# Side-chain replacements in a minibinder against a MROH2A helical surface

A protein surface that mixes exposed hydrocarbon with charged groups poses a double problem: a partner must shield the nonpolar side chains from water without burying charges unpaired. The site studied here, on maestro heat-like repeat-containing protein family member 2A (MROH2A) from Testudinoidea, was of this kind, and it was approached with a 66-residue minibinder. All structures and binding outcomes described were computed, and none came from an experiment.

Target sequence: MENHAELLDCVVLLARSSPDDLIAFLLSQLEIENEAVRVASLNLLSAIVGADLPETRVKNFLIVKAVKSTFSDQTAKVRKAVLHFIRRLLSSGSVENCAAWDMVAHVFREFSVSTSKLVRRVLNT

Starting binder sequence: MTHEEFEKEFGLTEEQALVHAFQMISIMELILDEELMKKNPNAVEEIFKRFIRYLNGEEEPEPFLN

The predicted pose of the binder on its target:
């Protein structure tokens, strides 16, 4: 048993009891200068969307909007955390339909940007 | 956007779109792996080429011989 799993269980319990305050806090942390804080906040948001609780599901559109704006101009660690969030969101069974499809469209657009150098290399060979 | 709006814009079913999205995420994760990109950039390029062939309908997931 790992402390990480127990922490995630506690975050899910807190999301059931105080969803609005928890989510607002975590979203505010996405704008903070400290890289480790931004990554930790994304990991906790990933746990929340993966749990797909009735109490937080109505907030998924707000979380998705904030996470979409977090990918550009970020370090590799933050970008990896965003991709982990997207996997968790898309793997959940009852994600709000509009929020999930906004995120899929975002992935398609970011893929084109992220791979543009590879496309050029392939076309030149 | 609704799934209906998505299908109209991208021409993909829900299942196709999710499969593509997870594969794209995997490739983006490889690109962000600085150690791998320094050590084996050609391997990442080959994975990317296979994915592009798959999107164009040129790559089967896995050939199976009886």

In the starting model, the binder's first helix lay against target Trp101 and Phe108, its second ran across Leu83, Arg87 and Phe111, and its fourth reached Leu118 and Val122. Throughout, residues numbered above 70 belong to the target and all others to the binder. Each mutant was made from, and compared with, the current lead, initially the starting design.

## A17W and L18M

Predicted engagement of the target waned with A17W and L18M, both in the second helix. Ala17 had touched only target Trp101, whereas Trp17 also reached Leu90, Asn97 and Ala100; Met18 kept the leucine's contact with Leu90. The binder shifted, however, and Met1 lost its backbone hydrogen bond to Cys98 and its packing on Trp101. The added bulk may have cost more than it gained.

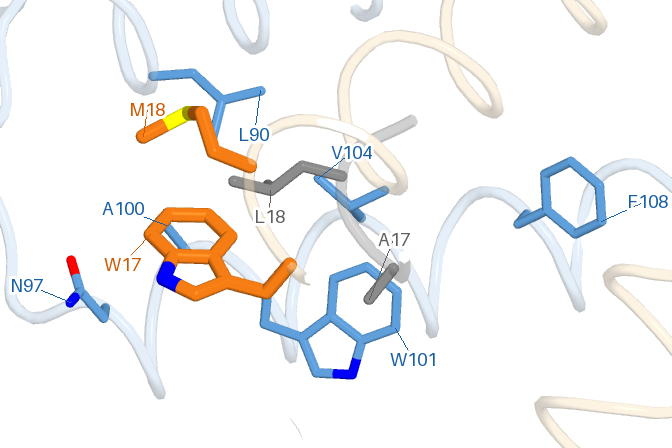
A17W and L18M near target Leu90, Asn97 and Trp101, with old side chains in gray, new ones in orange and target residues in blue. Each close-up shows one of several predicted models, with close polar atoms joined by dashes; the description keeps to bonds found in a majority of the models.

## I27V and D33L

With I27V and D33L, the complex was expected to be far less stable, and no reliable binding geometry emerged. Ile27 had packed against target Phe111, while Asp33, in a loop, had only grazed Lys80. Either trimming a nonpolar contact or replacing a polar loop residue could have been responsible.

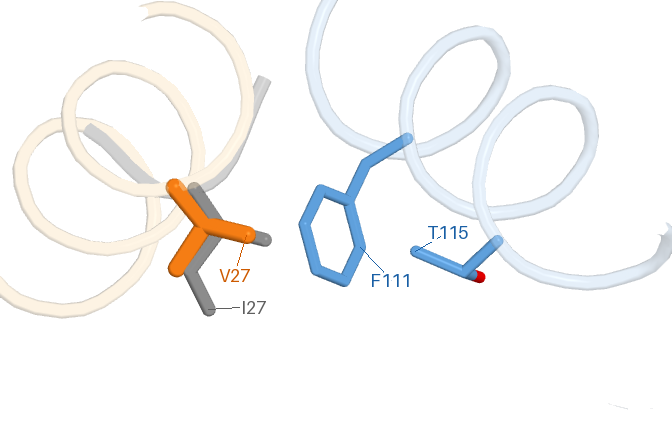
I27V beside target Phe111 and Thr115.

## A21G and F22Y

Following A21G and F22Y, the target was predicted to be bound far worse, with no dependable placement of the binder. Ala21 had lightly touched target Leu90, Val104, Val107 and Phe108, and Phe22 had rested on Arg87 and Leu90. Glycine may have loosened the second helix, or the tyrosine hydroxyl may have fitted poorly.

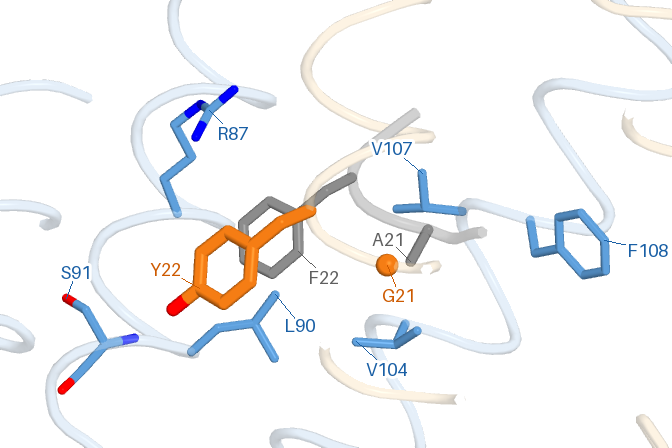
F22Y and A21G near target Arg87, Leu90, Val104 and Phe108.

## H3F and N42K

The computed outcome of H3F with N42K was a more stable complex, and this mutant became the current lead. Phe3, like the histidine before it, packed on target Trp101, and Met1 gained packing against Asp102. Position 42, in the fourth helix, made no persistent contact with either side chain. A less polar ring might suit the tryptophan, but neither replacement could be credited alone.

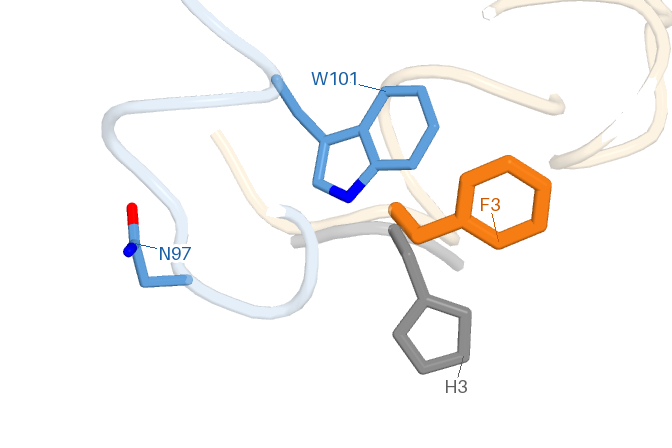
H3F beside target Trp101 and Asn97.

## F3H, K38R and F48Y

Together, F3H, K38R and F48Y greatly weakened predicted binding. His3 still met target Trp101, and position 38 remained without a steady contact. Phe48 had nestled among Phe111, Thr115, Leu118, Val119 and Val122; Tyr48 instead hydrogen-bonded to the backbone of Ser112 and Ser116 and packed on Thr115 and Ser116. Binder Met24 and Ile27 also lost Phe111, suggesting that nonpolar packing had been disturbed in this mutant.

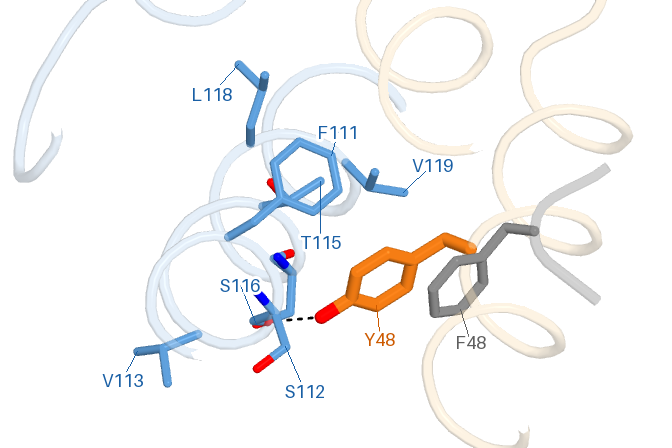
F48Y among target Phe111, Ser112, Thr115 and Ser116.

## F6W and F51L

Modelled engagement fell steeply in the F6W/F51L mutant, which adopted no credible pose. Phe6, in the first helix, had fitted against target Trp101, Val104, Ala105 and Phe108, and Phe51, in the fourth, against Phe111. The larger indole may have crowded the former site, or leucine may have covered the latter too thinly.

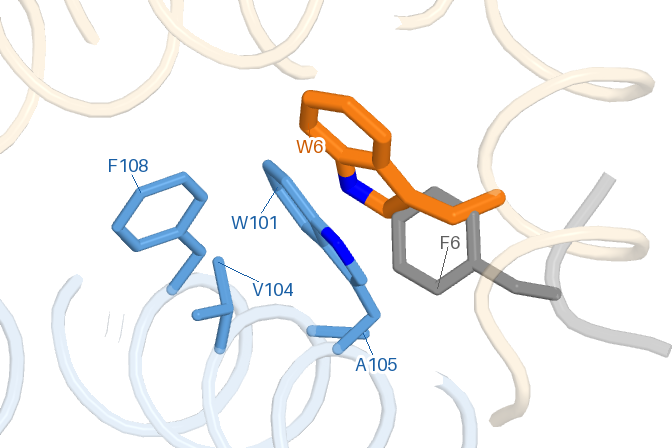
F6W against target Trp101, Val104, Ala105 and Phe108.

## A17F, I25W and M28V

A binder carrying A17F, I25W and M28V was expected to form a far less stable complex, and its position was uncertain. Ala17 had touched target Trp101; Ile25 had packed on Leu83, Ile86, Arg87 and Val107; and Met28 had spanned Leu83, Glu110, Phe111 and Ser114. Two enlargements and a shorter, branched side chain plausibly spoiled the fit of the second helix.

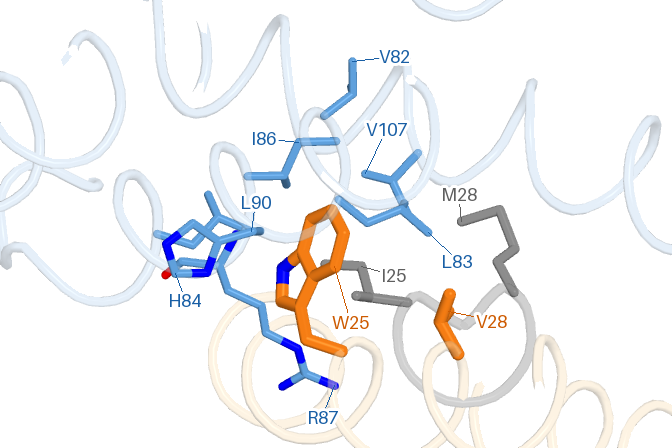
I25W and M28V, laid onto the earlier design's pose, near target Leu83, Ile86, Arg87 and Val107.

## M24L, I27N and L32S

After M24L, I27N and L32S, predicted binding was much poorer than that of the current lead, and no convincing complex formed. Met24 had covered target Val107, Phe108 and Phe111, Ile27 had adjoined Phe111, and Leu32 had lain against Ala76, Arg79 and Lys80. Asparagine and serine offered little hydrocarbon for these contacts, although the reshaping at position 24 may also have mattered.

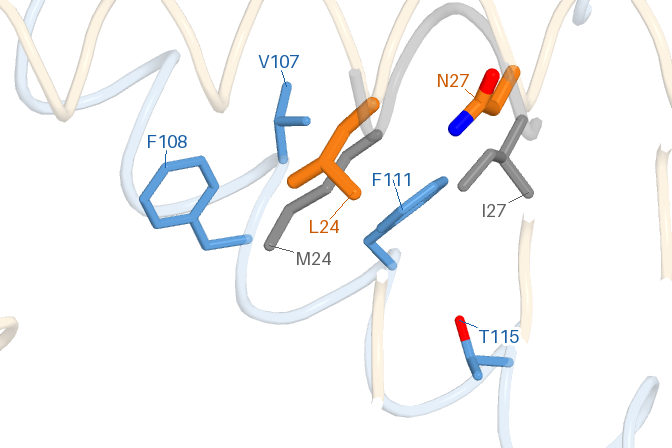
M24L and I27N beside target Val107, Phe108 and Phe111.

## E9Q and A21M

The modelled effect of E9Q with A21M was to destabilize the complex. In the first helix, Glu9's salt bridge to target Arg109 became a neutral hydrogen bond. Met21 packed on Ile86, Leu90, Val104, Val107 and Phe108, most of which alanine had merely brushed, but the binder moved: Met24 and Ile25 lost Val107, and Met28 lost Ser114. Filling this space apparently displaced neighboring contacts, though the lost charge could also have contributed.

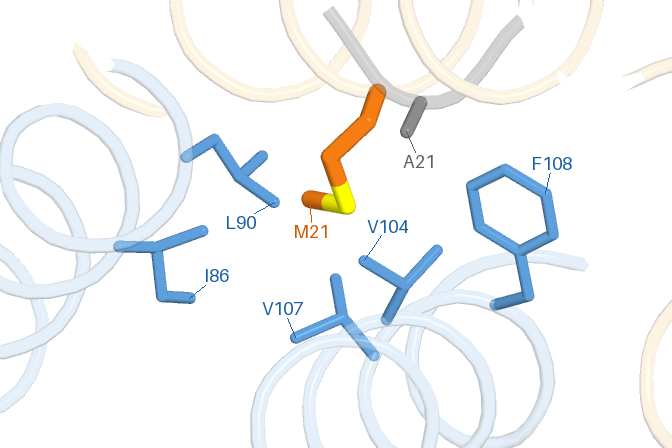
A21M among target Ile86, Leu90, Val104, Val107 and Phe108.

## F3L, M28F and F48Y

The combination of F3L, M28F and F48Y sharply weakened computed binding and left the pose unresolved. It altered the contacts of Phe3 with target Trp101, Met28 with Leu83 and Phe111, and Phe48 with the patch around Thr115. A rigid ring may have been a poor substitute for flexible Met28, but the cause was not isolated.

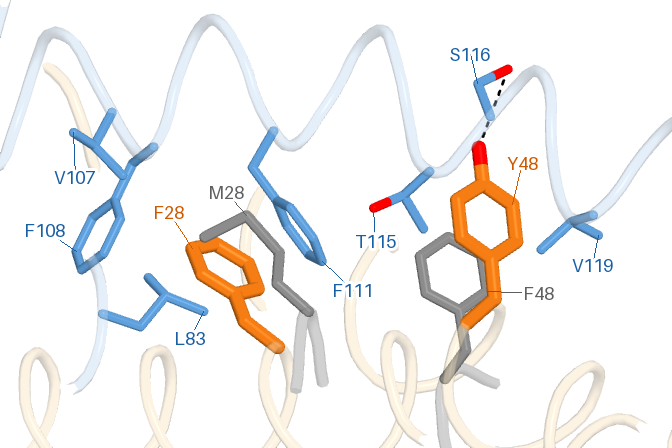
F48Y and M28F near target Leu83, Phe111 and Thr115.

## M24F and K49W

Engagement by the M24F/K49W mutant was predicted to decline severely, and no trustworthy arrangement was found. Met24 had fitted against target Val107, Phe108 and Phe111, and Lys49 against Val122. Both new rings were bulkier and less adaptable than the chains they replaced, so either might have obstructed packing.

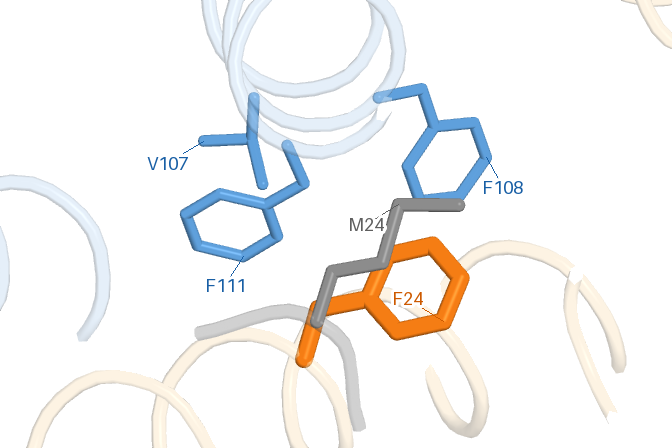
M24F facing target Val107, Phe108 and Phe111.

## F10L, A21Y and L32W

Given F10L, A21Y and L32W, the complex was expected to be much less stable, with no well-defined pose. Phe10 had covered target Ala105 and Phe108. Tyrosine at position 21 introduced a large ring where alanine had faced Val104 and Val107, and tryptophan did likewise where Leu32 had met Ala76, Arg79 and Lys80. Crowding was a plausible explanation.

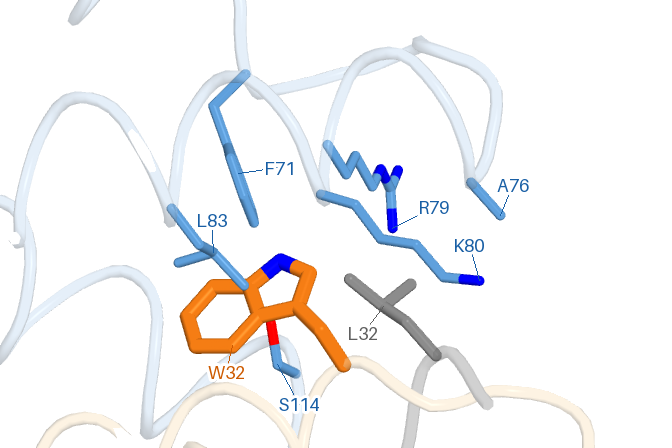
L32W, laid onto the earlier design's pose, near target Ala76, Arg79 and Lys80.

## F3H, H20Q and E45L

Following F3H, H20Q and E45L, the target was predicted to be bound better, and this mutant became the current lead, retaining N42K. His3 preserved the contact with target Trp101, while Gln20 only skimmed Phe108, on which His20 had packed. Glu45 had formed a salt bridge with Arg121; Leu45 instead packed on Leu118 and Val122. Nearby, binder Met37 gained Leu118 and Arg121, and Ile31 gained Ser114.

Some contacts disappeared, including the Glu9–Arg109 salt bridge and the packing of Lys49 on Val122. Fuller nonpolar coverage around Leu118 probably outweighed these losses, although E45L was not tested alone.

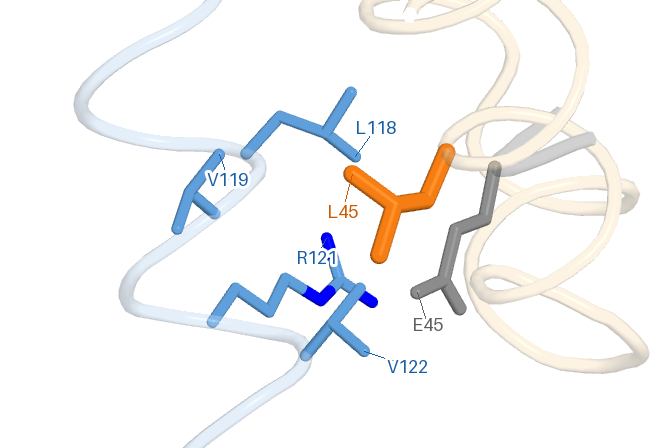
E45L beside target Leu118, Arg121 and Val122.

## S26T, I47S and F48Y

Predicted stability was essentially unchanged by S26T, I47S and F48Y, and the current lead was kept. Thr26 retained serine's hydrogen bond to target Arg87, as might be expected from their shared hydroxyl. Position 47 had no lasting target contact before or after. Tyr48 packed on Phe111 and Thr115 but lost Val119.

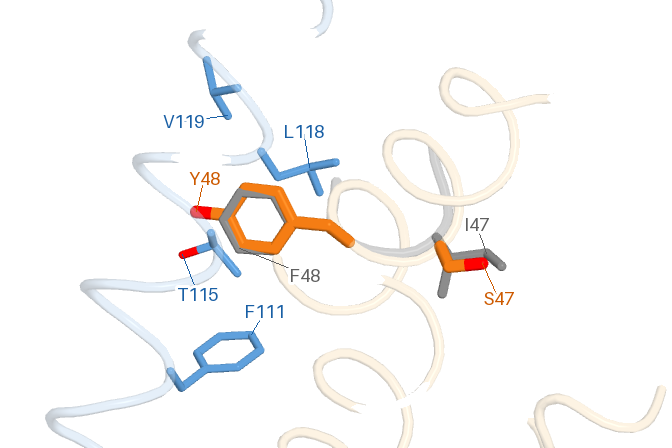
F48Y and I47S near target Phe111, Thr115 and Val119.

## S26T and F48Y

S26T and F48Y, with Ile47 retained, left computed binding about level with the current lead and were not adopted. Thr26 again bonded to target Arg87, and Tyr48 kept the phenylalanine's contacts with Phe111, Thr115 and Val119. Comparison with the preceding mutant suggested that I47S had mattered little.

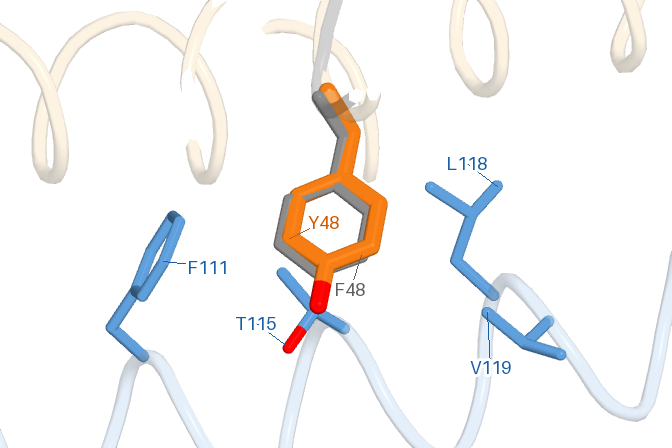
F48Y against target Phe111, Thr115 and Val119.

## K38R and F48Y

Modelled engagement persisted largely unchanged with K38R and F48Y, so the current lead stood. Arg38, like lysine, only brushed target Arg121 from the third helix, and Tyr48 packed on Phe111, Thr115 and Val119. Both replacements had appeared in a far weaker mutant that also carried His3 but lacked H20Q and E45L, so their effect seemed to depend on the surrounding sequence.

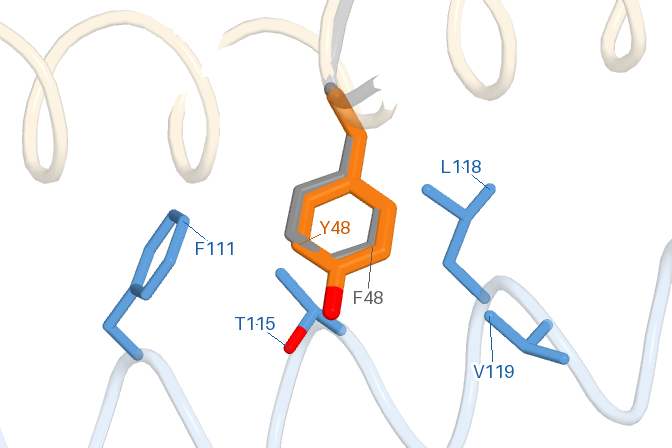
F48Y with target Phe111, Thr115, Leu118 and Val119.

## The resulting design and the demands of the site

The best design carried H20Q, N42K and E45L, position 3 having returned to histidine. It was predicted to bind far better than the starting design, through a confidently modelled interface.

Final binder sequence: MTHEEFEKEFGLTEEQALVQAFQMISIMELILDEELMKKNPKAVLEIFKRFIRYLNGEEEPEPFLN

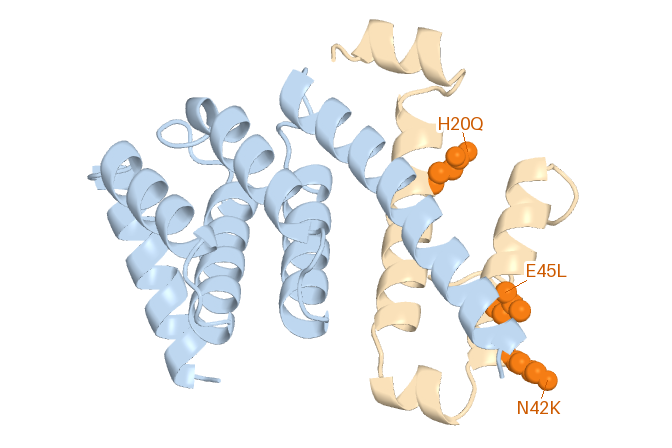
The final complex, with the target in pale blue, the binder in pale orange and side chains differing from the start as orange spheres.

The predictions favored an extended, closely fitted nonpolar face. Binder Phe6 and Phe10 covered the target surface around Phe108, and either histidine or phenylalanine at position 3 met Trp101. Aliphatic Met24, Ile25, Ile27, Met28 and Leu32 followed the surface from Ala76 and Leu83 to Phe111, while Phe22 lay on Leu90 and Phe51 on Phe111. Target Arg87 was paired with a hydroxyl at position 26 and the carboxylate of Glu29. Around Leu118 and Val122, the favored design offered Met37, Val44 and Leu45, and in that setting position 48 accepted phenylalanine or tyrosine.

Because replacements always came in groups, the cautions remained inferences. The predictions favored keeping alanine at positions 17 and 21, and avoiding bulky rings, shortened chains or polar substitutes at the second helix's aliphatic contacts. Extra contacts were no advantage when the rest of the binder shifted to accommodate them.